# Varying a nanobody against ABC-three component system middle component 1

The target was ABC-three component system middle component 1 from Chryseobacterium.

Target sequence: MITIINNLLLQLELLSTPLEFGLLYSFKNSTKKSYWLVTEEENLTTVIDKQSDYFEQCRGILNNEWFDKNANLLILHKVDEINEKIHQQVLKVEEDPYLLKKQVLLYKDTEVEKLNEILNTENITLKEFLDQNLLIDKVYEIHKNQINNNNWESLIYRIAQKIPIIRLNISRSNGLSVLIEENKQKVDVGNYKEINSLLENIFFQKSSEEILEIDNDLIFNLLNGKENEN

Starting nanobody, numbered sequentially rather than by an antibody scheme: QVKLQQSGGGLVQPGGSLRLSCAASESVSSNSYMGWYRQAPGNQRELVATINTDGDTQYADSVKGRFTISRDNAKNTVYLQMNNLEPGDTAVYYCNLADLSADSRMVRYWGQGTQVTVSS

The two are predicted to dock like this:
């Protein structure tokens, strides 16, 4: 999992610095003030105890006035199954307000294997795969309804949700138009009504070029925010 | 399995210089990082400097401007030039290779360690 994430973050123009406990990232473009530590953690309950040491070692490398308020920890955690017990552990970690802003990316080995297989078969990068697939309705429905399948669909949504600095390059003719049309057809389904309203507010008031440059955080929060309300 | 062979180090007076070398037994992947860590007695091991295959470098704040990491890809060797050494630089220095070519985990290889002592 960490190799896939490293390849993605390098493609997003981040510099990677290996630490004993993970990988520290900063943007090559110094005007971007977002700093990411990526770790593999076998036990989520110990992360809160470790974060002070992680924070100090990262600060010793970056040492700038922006780090303390813009430090993020992406925790890679392998599970056999995604269930309510693991979700409660994730919430405890992510709700901790101190030091690093924490995000837990759950994954299964089978999901990673399937993702690697399709990236290799299609000979494309993960970033290109995200651009092509995240707004396809059928892929989204699999993620929403089959979170414990052994395939890549749910994993790519979790990657994009937990790494908000991903900027999607969505083709206007293929991805966005299809999404808008399918959401209109589902407007009578209660759970899509709020999502469709949010999308209309964002896209209706912006030019085509502004829509293509919308922050991926905003898009994914709108598409996936209802899953976290329950 | 990659082996890391370190050389250099020793005893030096404050303000002196040393050069450390670390040779990998095999060609390293383009998705790998080489670097130096150090550990003083009673302390945790800390990062000193790293370099990737493209030559991008990072330094601990405590060594910036005094230490320089460099890489010879043809020799699979990384060097650490240490200038203006201070007593606080006294530690065992470890070469490290972090290889991200594995599917799900970062694989780390460590050198044997080299003592650096800065003593007045």
């Amino acid at each position: 999992m960490i190799t896939i994430i490293n390849n993605l973050l390098l493609q997003l123009e981040l510099l990677s610095t290996p630490l004993e406990f993970g990988l520290l990232y900063s943007f090559k473009n110094s005007t971007k003030k977002s700093y990411w530590l990526v770790t593999e953690e076998e036990n989520l309950t110990t992360v809160i105890d470790k974060q002070s040491d992680y924070f100090e070692q990262c600060r010793g490398i970056l040492n700038n006035e922006w780090f303390d308020k813009n430090a993020n920890l992406l925790i890679l955690h392998k599970v056999d199954e995604i269930n309510e017990k693991i979700h409660q552990q994730v919430l405890k970690v992510e709700e901790d307000p101190y030091l690093l802003k924490k995000q837990v990316l759950l994954y299964k080995d089978t999901e990673v294997e399937k993702l690697n297989e399709i990236l290799n078969t299609e000979n494309i990068t993960l970033k290109e795969f995200l651009d092509q697939n995240l707004l396809i309705d059928k892929v989204y429905e699999i993620h929403k309804n089959q979170i414990n399948n052994n395939n890549w669909e749910s994993l790519i949504y979790r990657i994009a949700q937990k790494i908000p600095i991903i900027r999607l390059n969505i083709s206007r003719s293929n991805g966005l138009s299809v999404l808008i049309e399918e959401n209109k057809q589902k407007v009578d389904v209660g759970n899509y009504k709020e999502i469709n309203s949010l999308l209309e507010n964002i896209f209706f008031q912006k030019s085509s070029e502004e829509i293509l440059e919308i922050d991926n955080d905003l898009i994914f929060n709108l598409l996936n925010g209802k899953e976290n309300e329950n | 399995q990659v082996k890391l062979q370190q050389s250099g180090g020793g005893l030096v007076q404050p303000g002196g210089s040393l050069r450390l070398s670390c040779a990998a037994s095999e060609s390293v992947s383009s998705n790998s990082y080489m670097g130096w860590y150090r550990q003083a007695p009673g302390n945790q091991r800390e990062l000193v400097a790293t370099i990737n295959t493209d030559g991008d470098t990072q330094y601990a704040d405590s060594v910036k401007g005094r230490f320089t990491i460099s890489r010879d890809n043809a020799k699979n060797t990384v060097y650490l030039q240490m200038n203006n050494l201070e007593p606080g630089d006294t530690a065992v220095y470890y070469c490290n290779l972090a290889d991200l070519s594995a599917d799900s985990r970062m694989v780390r290889y460590w050198g044997q360690g080299t003592q650096v002592t800065v003593s007045s």

Every structure and binding outcome here was computed, not measured.

## 1. Met106Tyr

Met106, in the nanobody's CDR3, rested against target Leu23. Tyrosine here was expected to hurt badly, so the starting design remained the parent sequence. No reliable pose emerged, perhaps because a rigid ring could not fit where flexible methionine had.

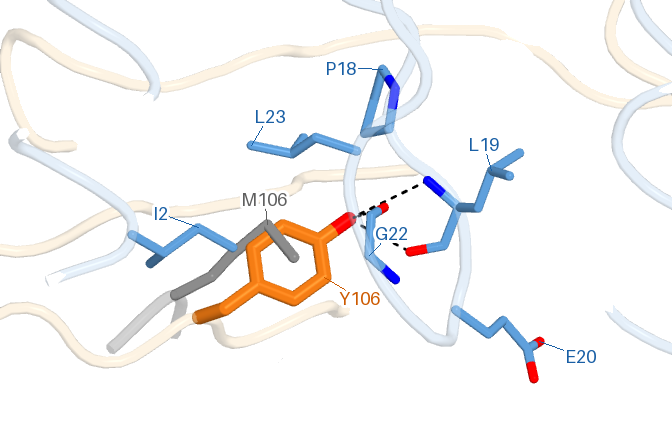
Met106Tyr near target Ile2 and Leu23, with the old side chain gray, the new one orange and target residues blue. Throughout, dashed lines are the polar contacts of just the one model drawn; the text goes by what most predictions agree on, which may be fewer bonds.

## 2. Thr50Ser/Ala102Thr

Thr50 in CDR2 lay against target Pro18, while the backbone of Ala102 in CDR3 hydrogen-bonded to target Thr3. The modelled interface improved, and both substitutions were kept. The new residues made the same contacts as the old, leaving the gain unexplained and neither substitution individually credited.

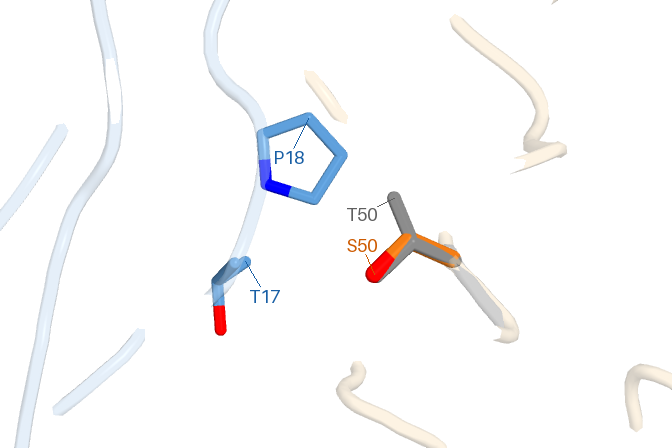
Thr50Ser beside target Thr17 and Pro18.

## 3. Tyr59Trp/Ser104Met

Tyr59 in CDR2 grazed target Ile61, and Ser104 in CDR3 hydrogen-bonded to target Met1, backbone to backbone. This pair was expected to hurt and was dropped. Both contacts survived, and binder Arg108 gained a hydrogen bond to the target's Gly22 backbone, so the contacts did not explain the decline.

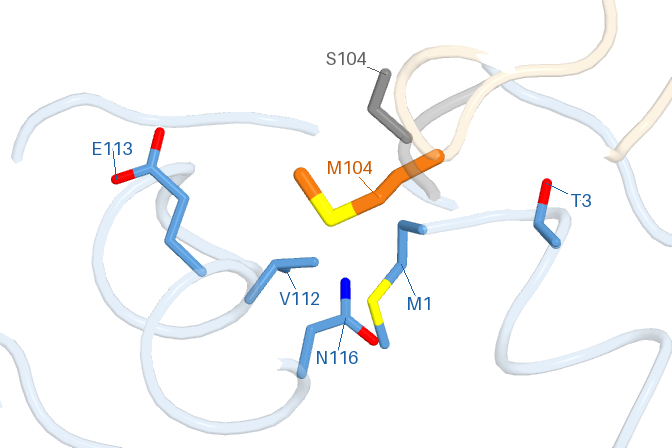
Ser104Met near target Met1, Thr3 and Asn116.

## 4. Leu100Ile

Leu100 in CDR3 nestled against target Thr3 and Asn6 on a helix and Leu23 on a strand. The modelled interface deteriorated sharply, and leucine stayed. The variant had no dependable pose. Isoleucine is similarly hydrophobic but branches closer to the backbone, suggesting that shape mattered here.

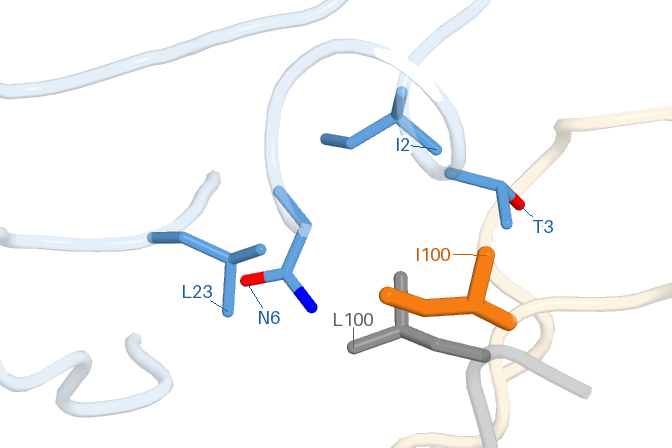
Leu100Ile among target Thr3, Asn6 and Leu23.

## 5. Tyr33Met

Tyr33 in CDR1 covered target Ser16 and Pro18 and hydrogen-bonded to that serine. Methionine was expected to help and entered the parent sequence.

It kept the packing without the hydrogen bond. Elsewhere, binder Gln58 reached target Ile61, and binder Arg108 bonded to the target's Gly22 backbone. A less bulky side chain may have let the nanobody settle better against the strand.

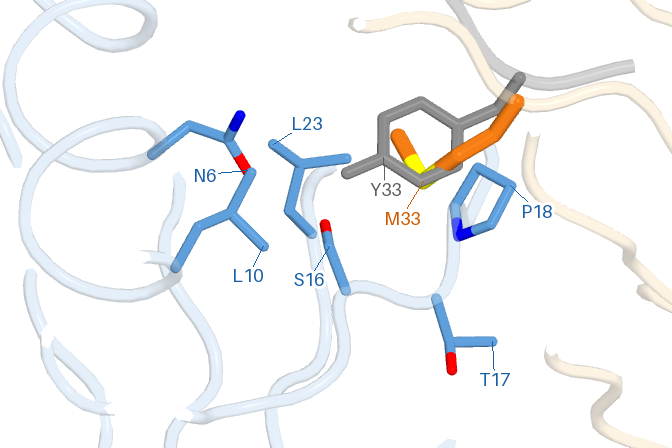
Tyr33Met facing target Ser16, Thr17 and Pro18.

## 6. Asp103Ser/Met106Tyr

In CDR3, Asp103 brushed target Thr3 and Asn116, while Met106 leaned on target Leu23. Changing both made the modelled interface much worse, and neither change was retained. No trustworthy pose was found. Met106Tyr had done the same alone, making it the likelier cause.

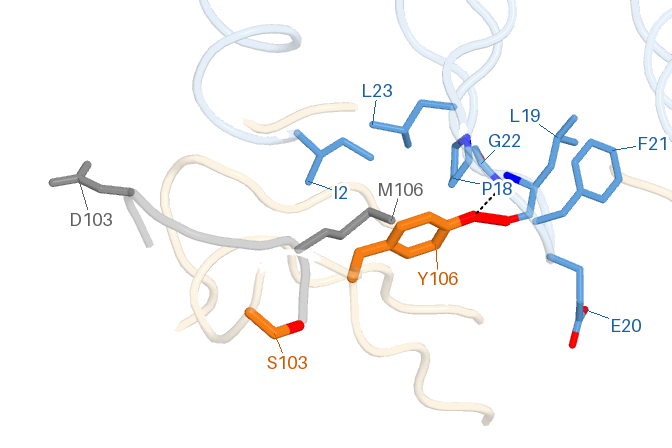
The Asp103Ser/Met106Tyr variant, with target Ile2 and Pro18 through Leu23.

## 7. Asp103Ser/Arg108Gln

Binder Asp103 lightly touched target Thr3 and Asn116. Arg108, also in CDR3, lay against target Glu20 and hydrogen-bonded to the target backbone at Leu19 and Gly22. The modelled interface held about level, so the parent sequence stood.

Gln108 still packed against target Glu20 and bonded to the Leu19 and Glu20 backbone, while Ser103's backbone bonded to target Thr3. Binder Ala98 gained packing with target Pro18, but binder Asn31 lost its bond to target Asn7. A positive charge at 108 seemed dispensable, although the substitutions could have offset each other.

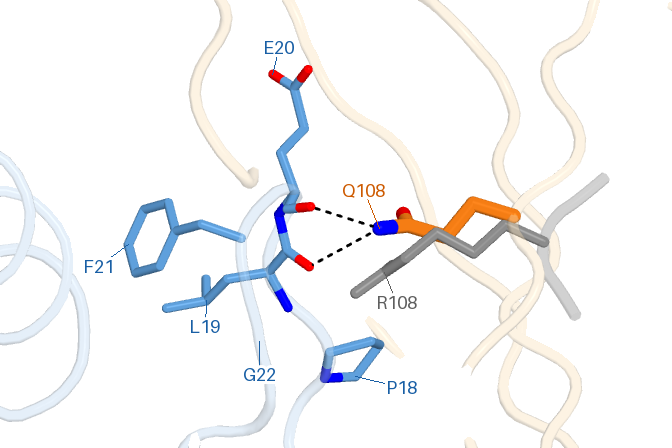
Arg108Gln beside target Leu19, Glu20 and Gly22.

## 8. Ala98Phe

Ala98 in CDR3 made only glancing contact with target Pro18. Phenylalanine was expected to hurt severely and was discarded. The nanobody could not be placed with confidence, possibly because the space beside the proline was too small for a ring.

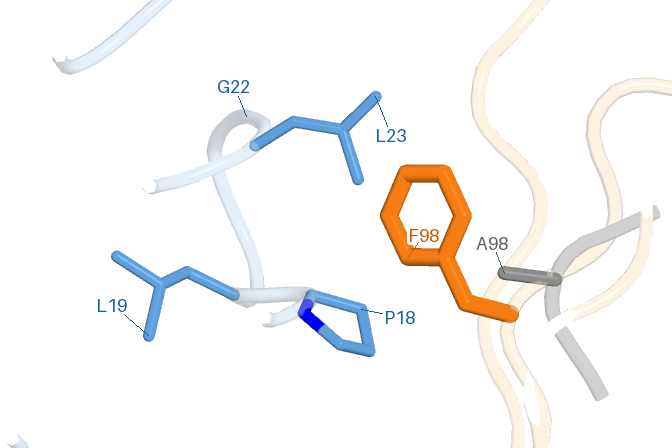
Ala98Phe near target Pro18, Leu19 and Leu23.

## 9. Arg108Met

Binder Arg108 hydrogen-bonded to the target backbone at Leu19 and Gly22 and pressed against Glu20. With methionine, the modelled interface deteriorated greatly, so arginine remained.

Met108 packed against target Leu19 and Glu20 without those bonds. Binder Ala98 gained packing with target Pro18 as binder Ser50 lost it. Also gone were binder Arg45's salt bridge to target Glu20 and binder Asn31's bond to target Asn7. A side chain unable to donate hydrogen bonds probably suited this exposed backbone poorly.

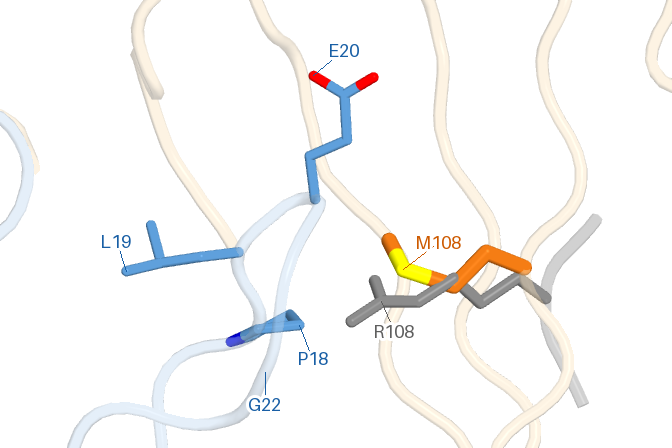
Arg108Met alongside target Pro18, Leu19 and Glu20.

## 10. Ser104Asp/Arg105Thr

In CDR3, Ser104 shared a backbone hydrogen bond with target Met1, and Arg105 skimmed target Ile2. Together the substitutions were expected to hurt greatly, and both were left behind. There was no reliable pose to inspect. The loop's shift toward negative charge might have contributed, but neither substitution was tested alone.

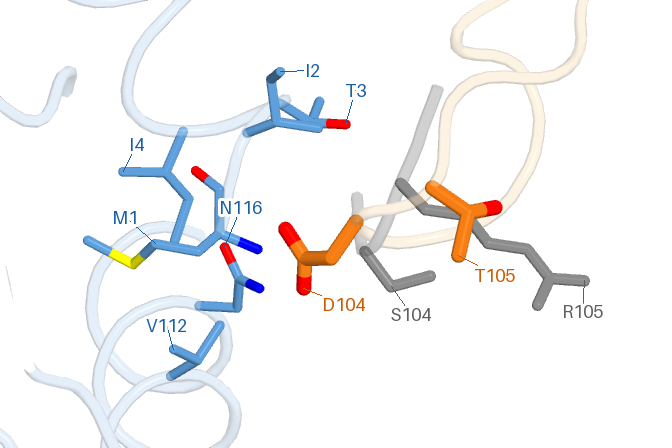
Ser104Asp/Arg105Thr near target Met1, Ile2 and Thr3.

## 11. Ala98Phe/Arg105Thr

Binder Ala98 and Arg105 had marginal contacts with target Pro18 and Ile2, respectively. A steep deterioration of the modelled interface left the parent sequence unchanged. The pose was uncertain, as with Ala98Phe alone, so crowding by the ring could have sufficed. Little could be learned about Arg105Thr.

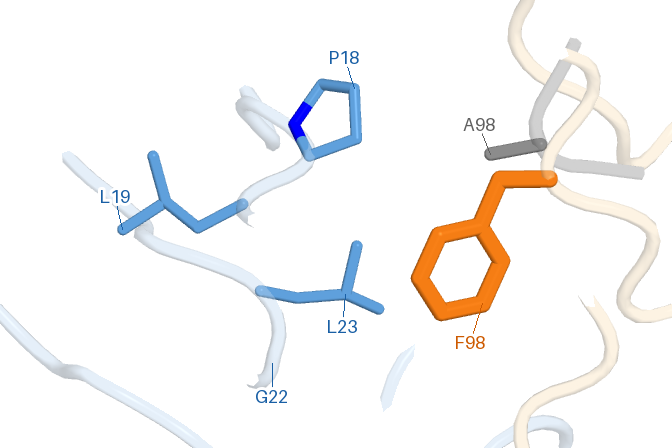
Ala98Phe with target Pro18, Gly22 and Leu23.

## 12. Met33His

Binder Met33 sat against target Ser16 and Pro18. Histidine was expected to make little difference and was not adopted.

It preserved that packing and restored the hydrogen bond to target Ser16, while binder Asp103 gained packing with target Asn116. However, target Asn6 lost its bond to binder Asn31 and its packing with binder Leu100, and binder Gln58 came off target Ile61. Since histidine and tyrosine both bonded to the serine, tyrosine's drawback was more plausibly bulk than polarity.

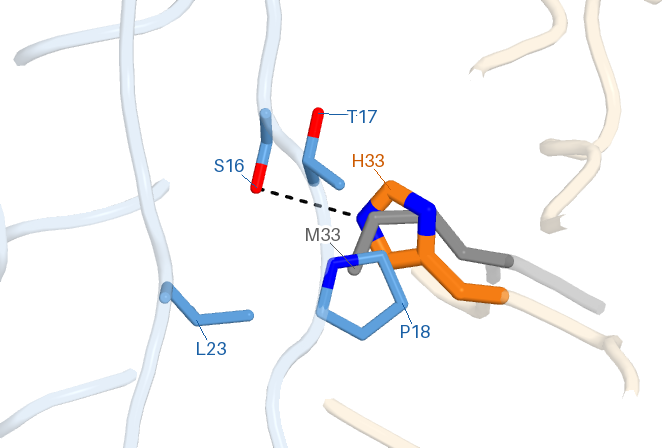
Met33His facing target Ser16, Thr17 and Pro18.

## 13. Thr102Met

Binder Thr102 hydrogen-bonded through its backbone to target Thr3. The modelled interface was essentially unchanged, and threonine stayed. Methionine made the same bond, suggesting that the main chain did the work at this position.

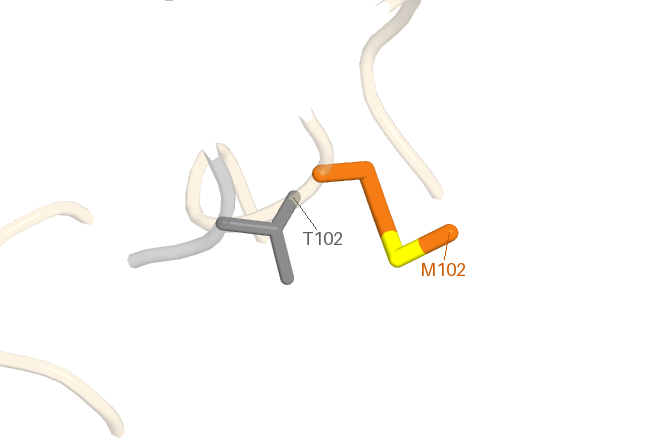
Thr102Met, with no target residue near enough to be drawn.

## 14. Met33Tyr/Thr53Tyr

Binder Met33 contacted target Ser16 and Pro18, whereas Thr53 in CDR2 had no consistent partner. The combination was expected to hurt and was set aside.

Tyr33 kept the packing and regained its bond to target Ser16, Tyr53 found no lasting contact, and binder Asp56 lost its packing with target Leu15. This agreed with the earlier preference for methionine over tyrosine, though Thr53Tyr may have contributed.

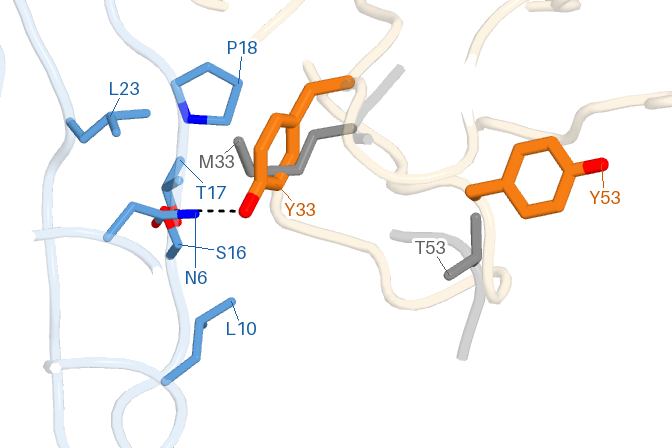
The Met33Tyr/Thr53Tyr variant, with target Leu10, Ser16 and Pro18.

## 15. Arg108Lys

Binder Arg108 lay along target Glu20 and bonded to the backbone of target Leu19 and Gly22. Lysine made the modelled interface far worse and was rejected.

It still packed against target Glu20 and bonded to the Leu19 and Glu20 backbone, just as the tolerated glutamine had. The contacts therefore did not explain the loss, but positive charge and backbone bonding were apparently not enough.

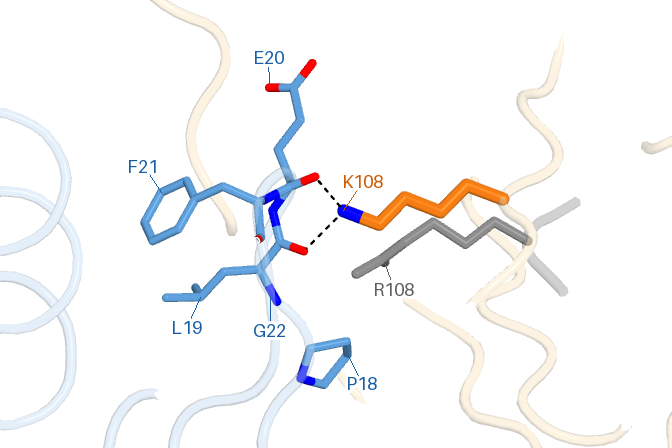
Arg108Lys beside target Leu19, Glu20 and Gly22.

## 16. Asn31Pro

Asn31 in CDR1 hydrogen-bonded to Asn6 and Asn7 on a target helix. The modelled interface improved, and proline was carried forward.

Pro31 traded those bonds for packing against target Leu10. Binder Met33 reached target Thr17, and binder Asp103 packed against target Asn116 and bonded to Asn120, although binder Arg108 lost its bond to target Gly22. Proline may have helped by covering a hydrophobic patch and stiffening the loop.

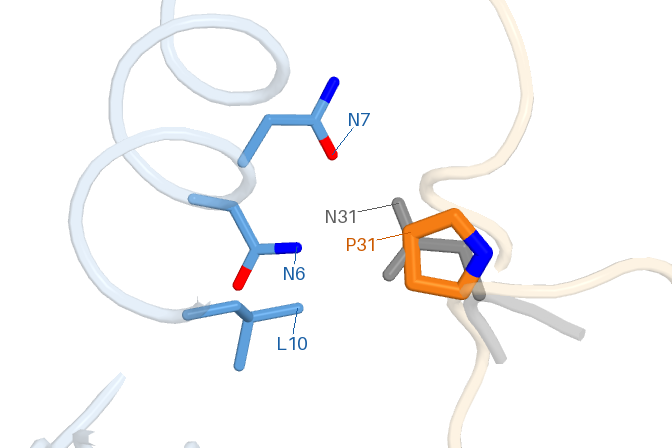
Asn31Pro near target Asn6, Asn7 and Leu10.

## What the predictions favor

The best design was variant 16, carrying Asn31Pro/Tyr33Met/Thr50Ser/Ala102Thr. Its interface was confidently modelled and far better than that of the starting design.

Final sequence: QVKLQQSGGGLVQPGGSLRLSCAASESVSSPSMMGWYRQAPGNQRELVASINTDGDTQYADSVKGRFTISRDNAKNTVYLQMNNLEPGDTAVYYCNLADLSTDSRMVRYWGQGTQVTVSS

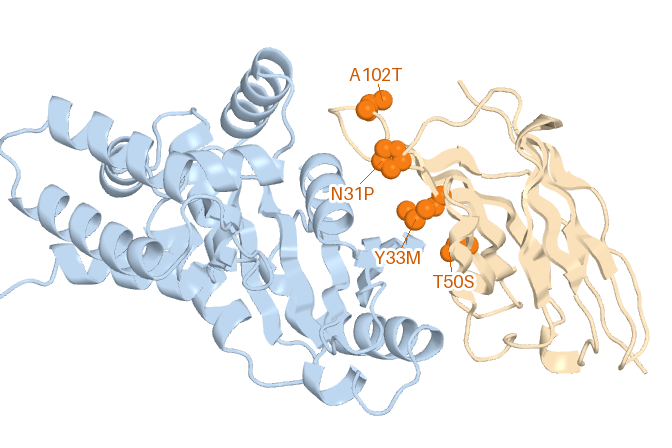
The final complex, with the target pale blue, the nanobody pale orange and side chains that differ from the start as orange spheres.

Against the target's first helix and nearby strands, the predictions favor closely fitted, moderately sized binder side chains: proline at 31, methionine or histidine at 33, leucine at 100 and methionine at 106. Binder Ser50 and Thr102 are supported as a pair, and position 102, which bonds through its backbone, also accepts methionine.

Around target Glu20, the favored design keeps binder Arg108 together with framework Tyr37 and Trp110 for aromatic packing and Arg45 for a salt bridge. Binder Leu47 covers target Leu19 and Ile61, and binder Asp61 bonds to target Gly60 and Asn63. These framework residues were never varied, so their importance is inferred from contacts alone.

The predictions argue against phenylalanine at binder position 98, tyrosine at 33 or 106, isoleucine at 100, methionine or lysine at 108, and the pairs Tyr59Trp/Ser104Met and Ser104Asp/Arg105Thr. They favor preserving the exact fit of CDR3's packed side chains, where even conservative substitutions can be costly.